# Side-chain replacements in a nanobody against a Thiomonas anti-sigma factor antagonist

A loop proline, set between a helix and a strand, lay at the centre of the nanobody's site on the Thiomonas anti-sigma factor antagonist. All structures and effects described here were predicted computationally, and none was measured.

Target sequence: MDFIEQQAGPVCSVALQGALDIYAAAQVRERLADLIAQHPLIELQLAEVDEIDASGVQILLAAKQQASNLEHSLRLTAHSPAVIDALELCGLLAYFGDPVVEFGRSSQAKEHA

Starting nanobody: QVQLVETGGGLVQPGGSLRLSCAASGFTFSRVAMGWARQVPGKGLEWVSYITTLGYTNYQDSVKGRFTISRDNAKSTVYLQMNSLKPEDTAVYYCATLKADSATDNLVVSWGQGTQVTVSS

This is the structural model for those sequences.
């Protein structure tokens, strides 16, 4: 799991690359917690997240809760197909409320309420 | 209503120092990240520095090491200490809120009226 960070004024853009799963969980959780505390707005770009499991979804949920608790903002953007599928399966796509960018064609996205 | 009033600007020689203050009212100051931006003559508005709700700070590269942002939550005031001033620091300096908006996951920015800083030999 790689992080690419760019600063534009009060916005810190962070691109995640690779698998957001149980094996990356501790690294990602720790780094996101630090970034959320240090910046008023984190824009987390998920286009290069090619795999995500339940641990990865829990990290995103915890990050959103942390940002809310600190009165900072966390914005998720450019969801990959894997992230879209996982969020839909968990019923969380609307909760993250971010622009969805489709990188491929997948027809498996429905049901699972 | 959010109100931000900047003070402390003026004319200073290169190498000199100024301390800007921004008195805030109309919101819960301790729950809002704060920042400074500047309007350089003939150029656009640029971010200078910000300080989070937890006191973490950030600076644009051109001022890092020379400027220090701080906040005093008891006085609802944010400061910008500007040392080793250069002619290119000449600008109108604006205090700003960086308020989290949970409905949009974005920031709502409110501005003060600005204070002029002129660095001239």
């Amino acid at each position: 799991m790689d992080f690419i960070e760019q600063q534009a004024g009060p916005v810190c853009s962070v691109a995640l690359q690779g698998a957001l799963d149980i094996y990356a969980a501790a690294q990602v959780r720790e780094r996101l917690a630090d970034l959320i505390a240090q910046h008023p707005l984190i824009e987390l770009q998920l286009a290069e997240v090619d795999e995500i499991d339940a641990s990865g979804v829990q990290i995103l949920l915890a990050a959103k809760q942390q940002a809310s608790n600190l009165e900072h903002s966390l914005r998720l953007t450019a969801h990959s197909p894997a992230v879209i599928d996982a969020l839909e399966l968990c019923g969380l796509l609307a909760y993250f409320g971010d622009p969805v960018v489709e990188f491929g064609r997948s027809s498996q996205a429905k049901e699972h309420a | 209503q959010v109100q931000l009033v900047e003070t402390g600007g003026g004319l200073v020689q290169p190498g000199g120092s100024l301390r800007l203050s921004c008195a805030a009212s109309g919101f819960t100051f301790s729950r809002v990240a704060m920042g400074w931006a500047r309007q350089v003559p003939g150029k656009g508005l640029e971010w200078v520095s910000y300080i989070t709700t937890l006191g973490y700070t950030n600076y644009q590269d051109s001022v890092k090491g020379r400027f220090t942002i701080s906040r005093d939550n008891a006085k609802s005031t944010v400061y910008l200490q500007m040392n080793s001033l250069k002619p290119e620091d000449t600008a109108v300096y604006y205090c700003a809120t960086l308020k989290a908006d949970s409905a949009t996951d974005n920031l709502v920015v409110s501005w003060g009226q600005g204070t002029q800083v002129t660095v001239s030999s």

This proline, Pro40, formed a nonpolar patch with the target's Pro10 and Leu41. The nanobody's CDR2 loop lay along target residues Ala37 to Pro40 and His72, while CDR3 reached from the patch to Lys64 and the Ser73 to Arg75 strand. Each mutant was compared with the parent sequence, the best design at that point. Replaced residues are the nanobody's throughout, and their contact partners are the target's.

## 1. Tyr56Thr

Tyr56 in CDR2 rested against Ala37 and Gln38. Its replacement was predicted to weaken binding. Threonine reached only Gln38, probably being too short to cover this helix end.

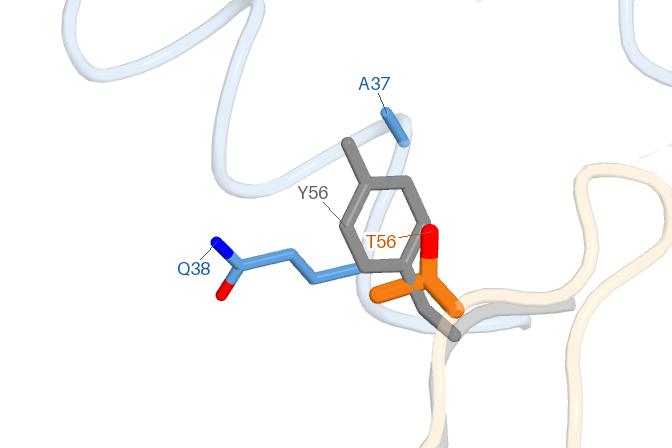
Tyr56Thr beside Ala37 and Gln38, with the old side chain gray, the new one orange and target residues blue. Here and below, any dashes link polar atoms that lie close in one sampled model; the text follows the consensus of the predictions, so the two can differ.

## 2. Leu98Ser

Leu98 in CDR3 lay against Pro10 and Pro40. With serine, predicted affinity was far lower, and no reliable complex emerged. A small polar residue presumably could not supply the hydrophobic contact these rings offered to leucine.

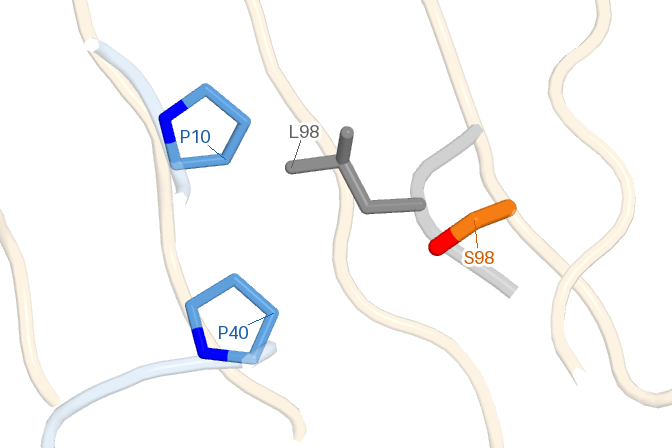
Leu98Ser overlaid on the parent pose, near target Pro10 and Pro40.

## 3. Tyr50Ile + Asp105Glu + Leu107Phe

Tyr50 in CDR2 hydrogen-bonded to Gln7 and His39 and covered both prolines. In CDR3, Asp105 formed a salt bridge with Lys64, and Leu107 touched the nonpolar patch. The mutant was a far poorer predicted binder. Its placement was uncertain, and no single replacement could be blamed.

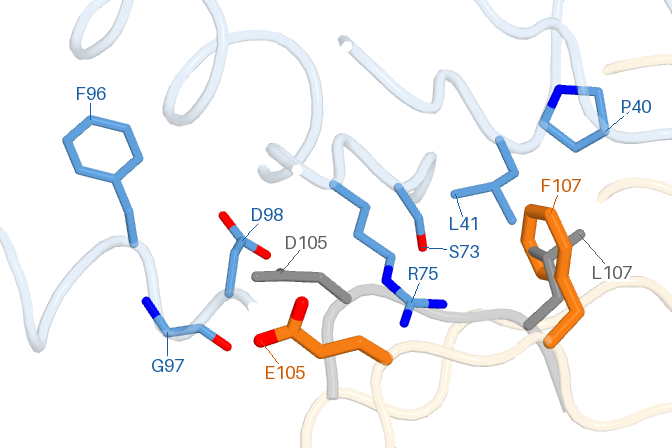
Asp105Glu and Leu107Phe overlaid on the parent pose, near target Pro40, Leu41 and Arg75.

## 4. Tyr50Trp + Leu107Asn

Tyr50 and Leu107 both met Pro10 and Pro40. Replacing them made the modelled interaction weaker. Tryptophan still covered the prolines but lacked tyrosine's hydrogen bonds, while asparagine touched only Leu41. The nanobody's Ala100 and Asn106 also lost contacts, suggesting that CDR3 had loosened.

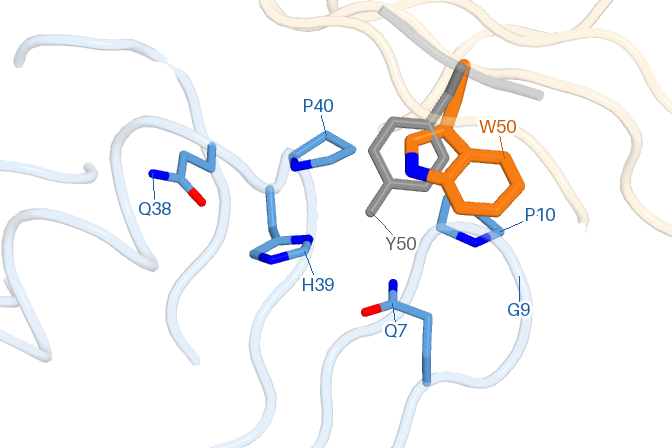
Tyr50Trp among target Gln7, Pro10, His39 and Pro40.

## 5. Asn106Asp

Asn106 in CDR3 made a backbone hydrogen bond to Ser73. Predicted affinity was higher with aspartate, which entered the parent sequence. The contact was unchanged, so the gain may have reflected attraction between the new negative charge and the target's nearby Arg75.

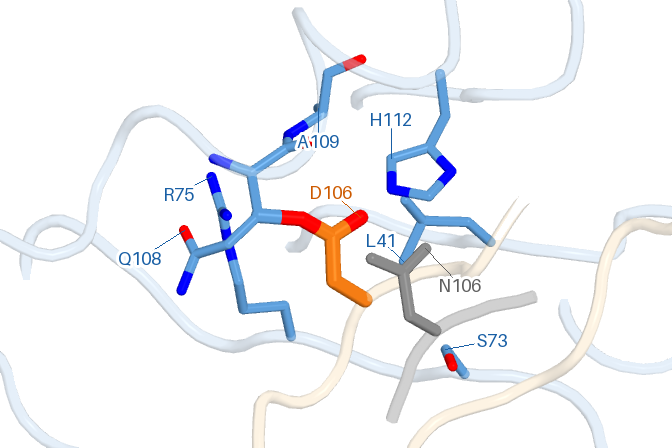
Asn106Asp near target Leu41, Ser73 and Arg75.

## 6. Thr53Val + Ala103Ser + Thr104Tyr

Thr53 in CDR2 hydrogen-bonded to Leu70 and His72, whereas Ala103 and Thr104 in CDR3 had no persistent partners. The combination was predicted to strengthen binding and was carried forward.

Val53 gave up threonine's hydrogen bonds, but Ser103 and Tyr104 bonded through their backbones to Lys64. Tyr104 also lay against Ser68 and Glu71 and paired with the Leu74 backbone. Firmer anchoring of CDR3 plausibly outweighed the loss in CDR2, although no replacement was tested alone.

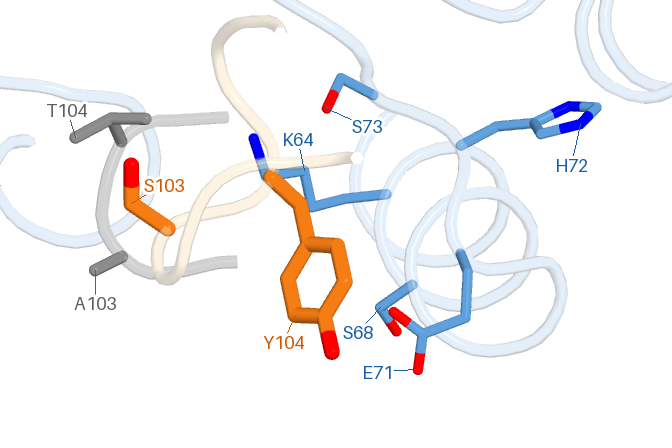
Thr104Tyr and Ala103Ser near target Lys64, Ser68 and Glu71, with the earlier nanobody overlaid on the new pose.

## 7. Arg31Asn + Thr52Tyr + Tyr104Gly

Arg31 in CDR1 formed a salt bridge with Glu71, which Tyr104 also touched, and Thr52 in CDR2 sat among Gln38, His39 and His72. Predicted affinity was much lower, with no dependable pose. Lost charge, crowding at position 52 or removal of the Tyr104 ring could each have contributed.

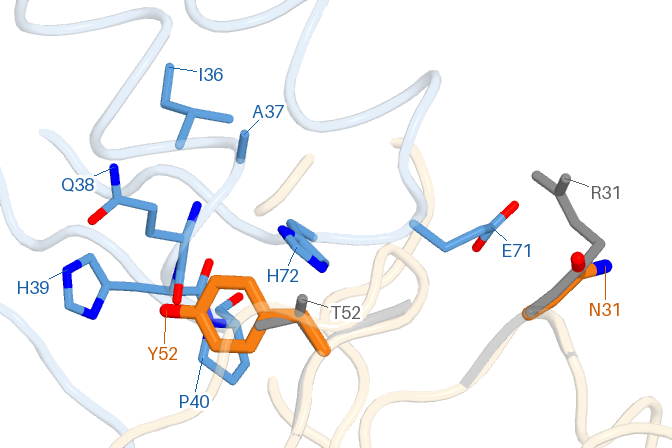
Thr52Tyr and Arg31Asn overlaid on the parent pose, near target Gln38, His39, Glu71 and His72.

## 8. Thr52Gln

Thr52, bordered by Gln38, His39 and His72, was next replaced alone. The modelled interaction became far weaker, and the nanobody could not be placed confidently. A longer side chain ending in a polar amide may have lacked suitable partners in this recess.

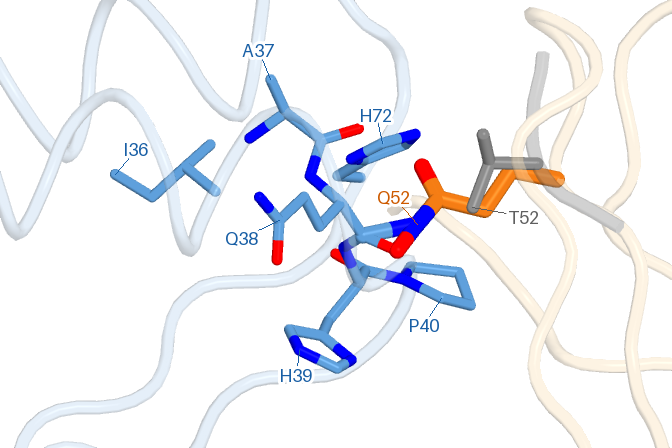
Thr52Gln beside target Gln38, His39 and His72.

## 9. Thr52Leu + Ser102Lys

Thr52 occupied the same recess, while Ser102 in CDR3 had no lasting contact. This mutant was a better predicted binder and became the parent sequence.

Leu52 kept threonine's neighbours and added Pro40, while Lys102 found no regular partner. The nanobody's Tyr50 and Tyr56 gained hydrogen bonds to Gln38, and its Asn58 took over the bond to Gln7 from Tyr50. Better nonpolar filling seemed the likeliest cause, though a contribution from lysine could not be excluded.

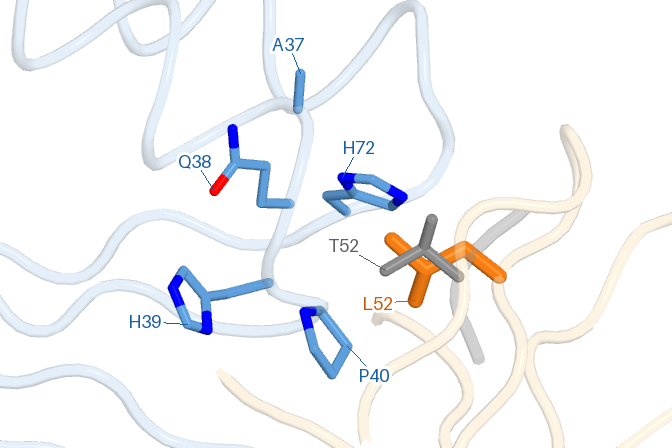
Thr52Leu among target Gln38, His39, Pro40 and His72.

## 10. Leu52Ser + Asp106Glu + Leu107Phe

Leu52 and Leu107 both touched Pro40, and Asp106 by now formed a salt bridge with Arg75. These replacements were predicted to weaken binding greatly. Glutamate preserved the bridge, but neither Ser52 nor Phe107 reached Pro40, and the newly gained CDR2 hydrogen bonds disappeared. Poorer packing around the proline was a plausible explanation.

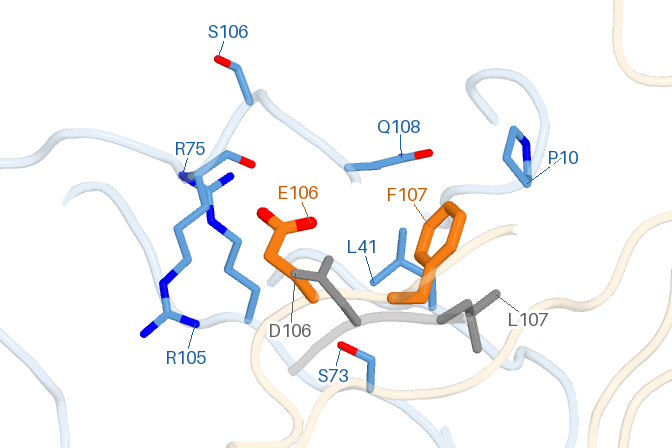
Leu107Phe and Asp106Glu near target Pro10, Leu41, Ser73 and Arg75.

## 11. Ser103Asn + Asp106Gly + Leu107Phe

Ser103 bonded to Lys64, Asp106 engaged Ser73 and Arg75, and Leu107 covered the nonpolar patch. A much poorer predicted binder resulted, without a trustworthy pose. Glycine could not sustain the salt bridge. Every mutant carrying Phe107 had fared badly, but always alongside other replacements.

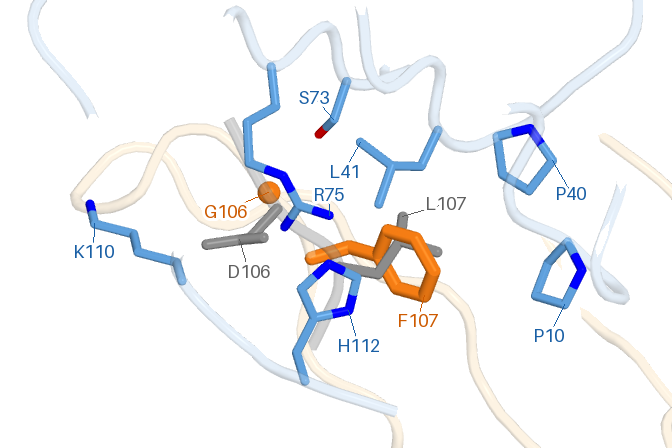
Leu107Phe and Asp106Gly overlaid on the parent pose, near target Pro40, Leu41 and Arg75.

## 12. Ala100Gln

Ala100 in CDR3 was tucked against Glu71 and His72. Glutamine left predicted affinity far lower and the pose unresolved. The space that held a methyl group probably could not accept a long side chain.

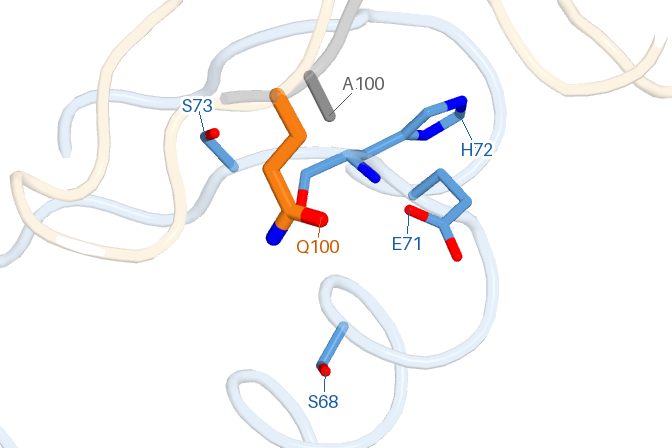
Ala100Gln beside target Glu71 and His72.

## 13. Leu98Tyr + Asp101Gly + Tyr104Gln

Leu98 contacted both prolines, Asp101 grazed Ser73, and Tyr104 lay on Ser68 and Glu71. The modelled interaction got much weaker, leaving no credible arrangement to inspect. Crowding at the prolines, a more flexible CDR3 and lost aromatic packing were all possible causes.

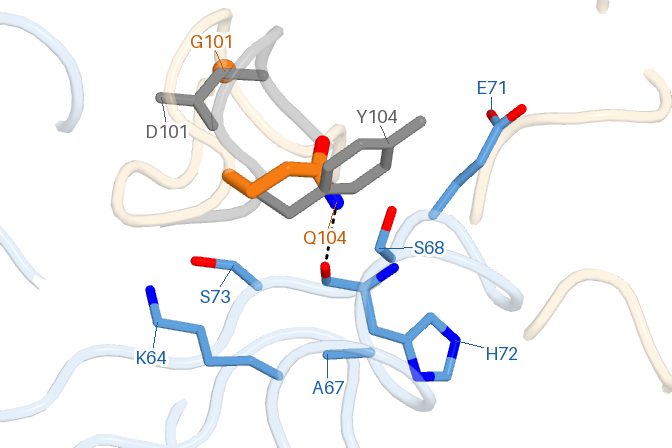
Tyr104Gln and Asp101Gly near target Lys64, Ser68, Glu71 and Ser73.

## 14. Tyr50Phe + Tyr56Phe + Asp101Gly

Tyr50 hydrogen-bonded to His39 and the Gln38 backbone, Tyr56 bonded to Gln38, and Asp101 lay at the edge of Ser73. Binding was predicted to weaken sharply, and the geometry was uncertain. Phenylalanine lacks tyrosine's hydroxyl, so lost hydrogen bonds may have mattered, but Gly101 could also have been responsible.

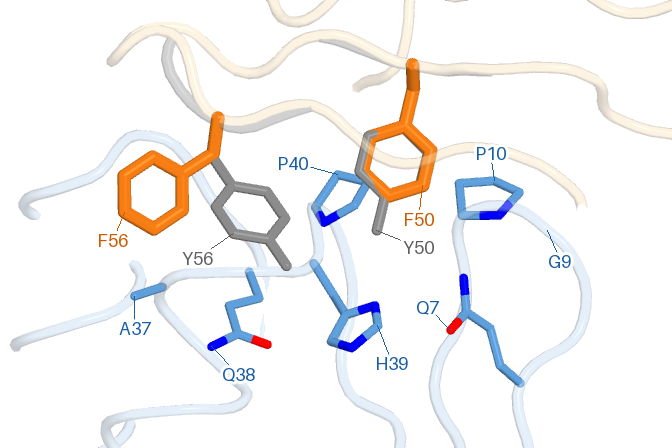
Tyr50Phe and Tyr56Phe overlaid on the parent pose, near target Gln38, His39 and Pro40.

## 15. Ala100Ser + Asp105Gly + Asp106Asn

Ala100 touched Glu71 and His72, while Asp105 and Asp106 paired with Lys64 and Arg75, respectively. Predicted affinity fell far below that of the parent sequence, and no convincing complex formed. Removing both negative charges offered a likely reason, although the serine's effect was not separated.

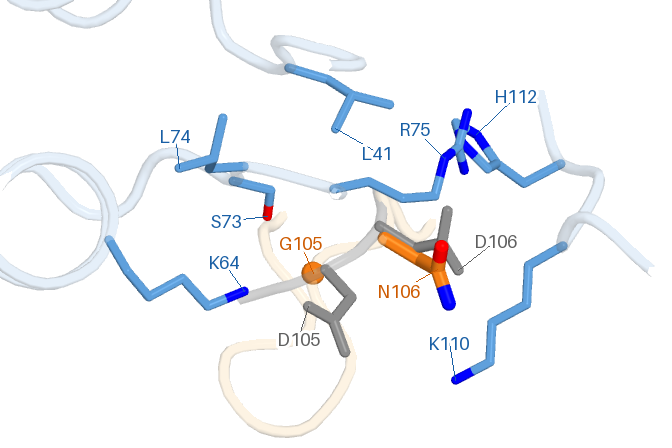
Asp106Asn and Asp105Gly overlaid on the parent pose, near target Lys64, Ser73 and Arg75.

## 16. Tyr104Arg

Tyr104 rested on Ser68 and Glu71, its backbone bonded to Lys64 and Leu74. With arginine, the modelled interaction was far weaker. Arg104 held no stable contact, the nanobody shifted, and its Ser103 lost the bond to Lys64. The ring had probably steadied the loop, and a positive charge may also have been unwelcome near Lys64.

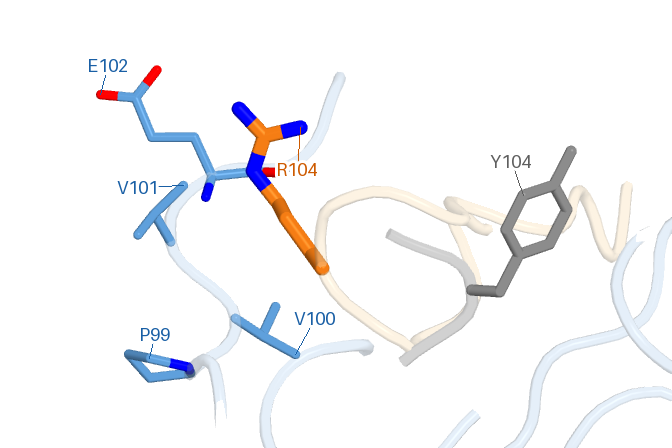
Tyr104Arg with target Pro99 to Glu102, the earlier nanobody overlaid on the new pose.

## 17. Tyr56His

Tyr56 lay against Gln38 and hydrogen-bonded to it. Predicted affinity was essentially unchanged, and the parent sequence was retained. Histidine only brushed Ala37, so the contacts did not explain why it was tolerated.

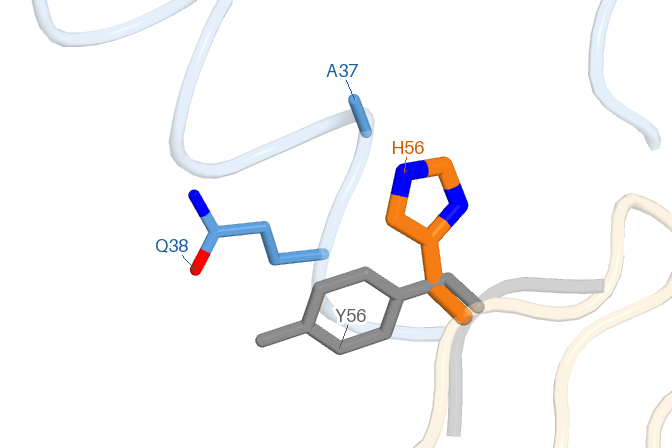
Tyr56His beside target Ala37 and Gln38.

## The resulting design and the target's preferences

Mutant 9 was the best overall and a far better predicted binder than the starting nanobody, with a confidently modelled interface. It carried Thr52Leu + Thr53Val + Ser102Lys + Ala103Ser + Thr104Tyr + Asn106Asp.

Final nanobody: QVQLVETGGGLVQPGGSLRLSCAASGFTFSRVAMGWARQVPGKGLEWVSYILVLGYTNYQDSVKGRFTISRDNAKSTVYLQMNSLKPEDTAVYYCATLKADKSYDDLVVSWGQGTQVTVSS

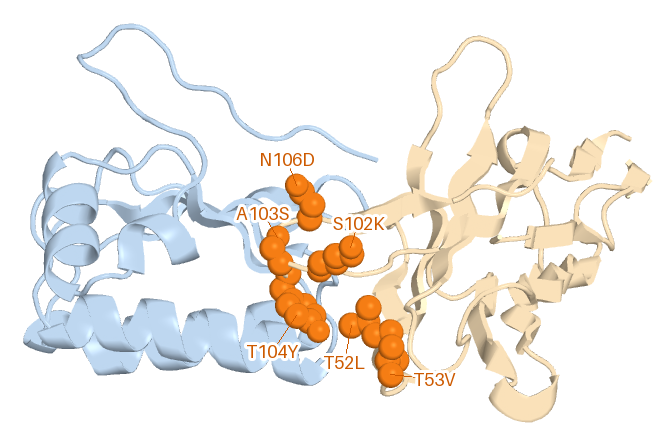
The final complex, with the target pale blue, the nanobody pale orange and side chains differing from the start as orange spheres.

The predictions favored nonpolar cover over the target's proline patch, supplied by the nanobody's Trp47, Tyr50 and leucines at 52, 98 and 107. Beside it, they favored hydrogen bonds from Tyr50 to target Gln38 and His39. In CDR3, they preferred a small alanine at 100, tyrosine at 104, and aspartates at 105 and 106 facing target Lys64 and Arg75. Position 56 accepted either tyrosine or histidine.

The clearest changes to avoid, each predicted to weaken binding on its own, were glutamine at 52 or 100, threonine at 56, serine at 98 and arginine at 104. The preferences at 50, 105 and 107, and for leucine at 52, rested on combined replacements and were less certain.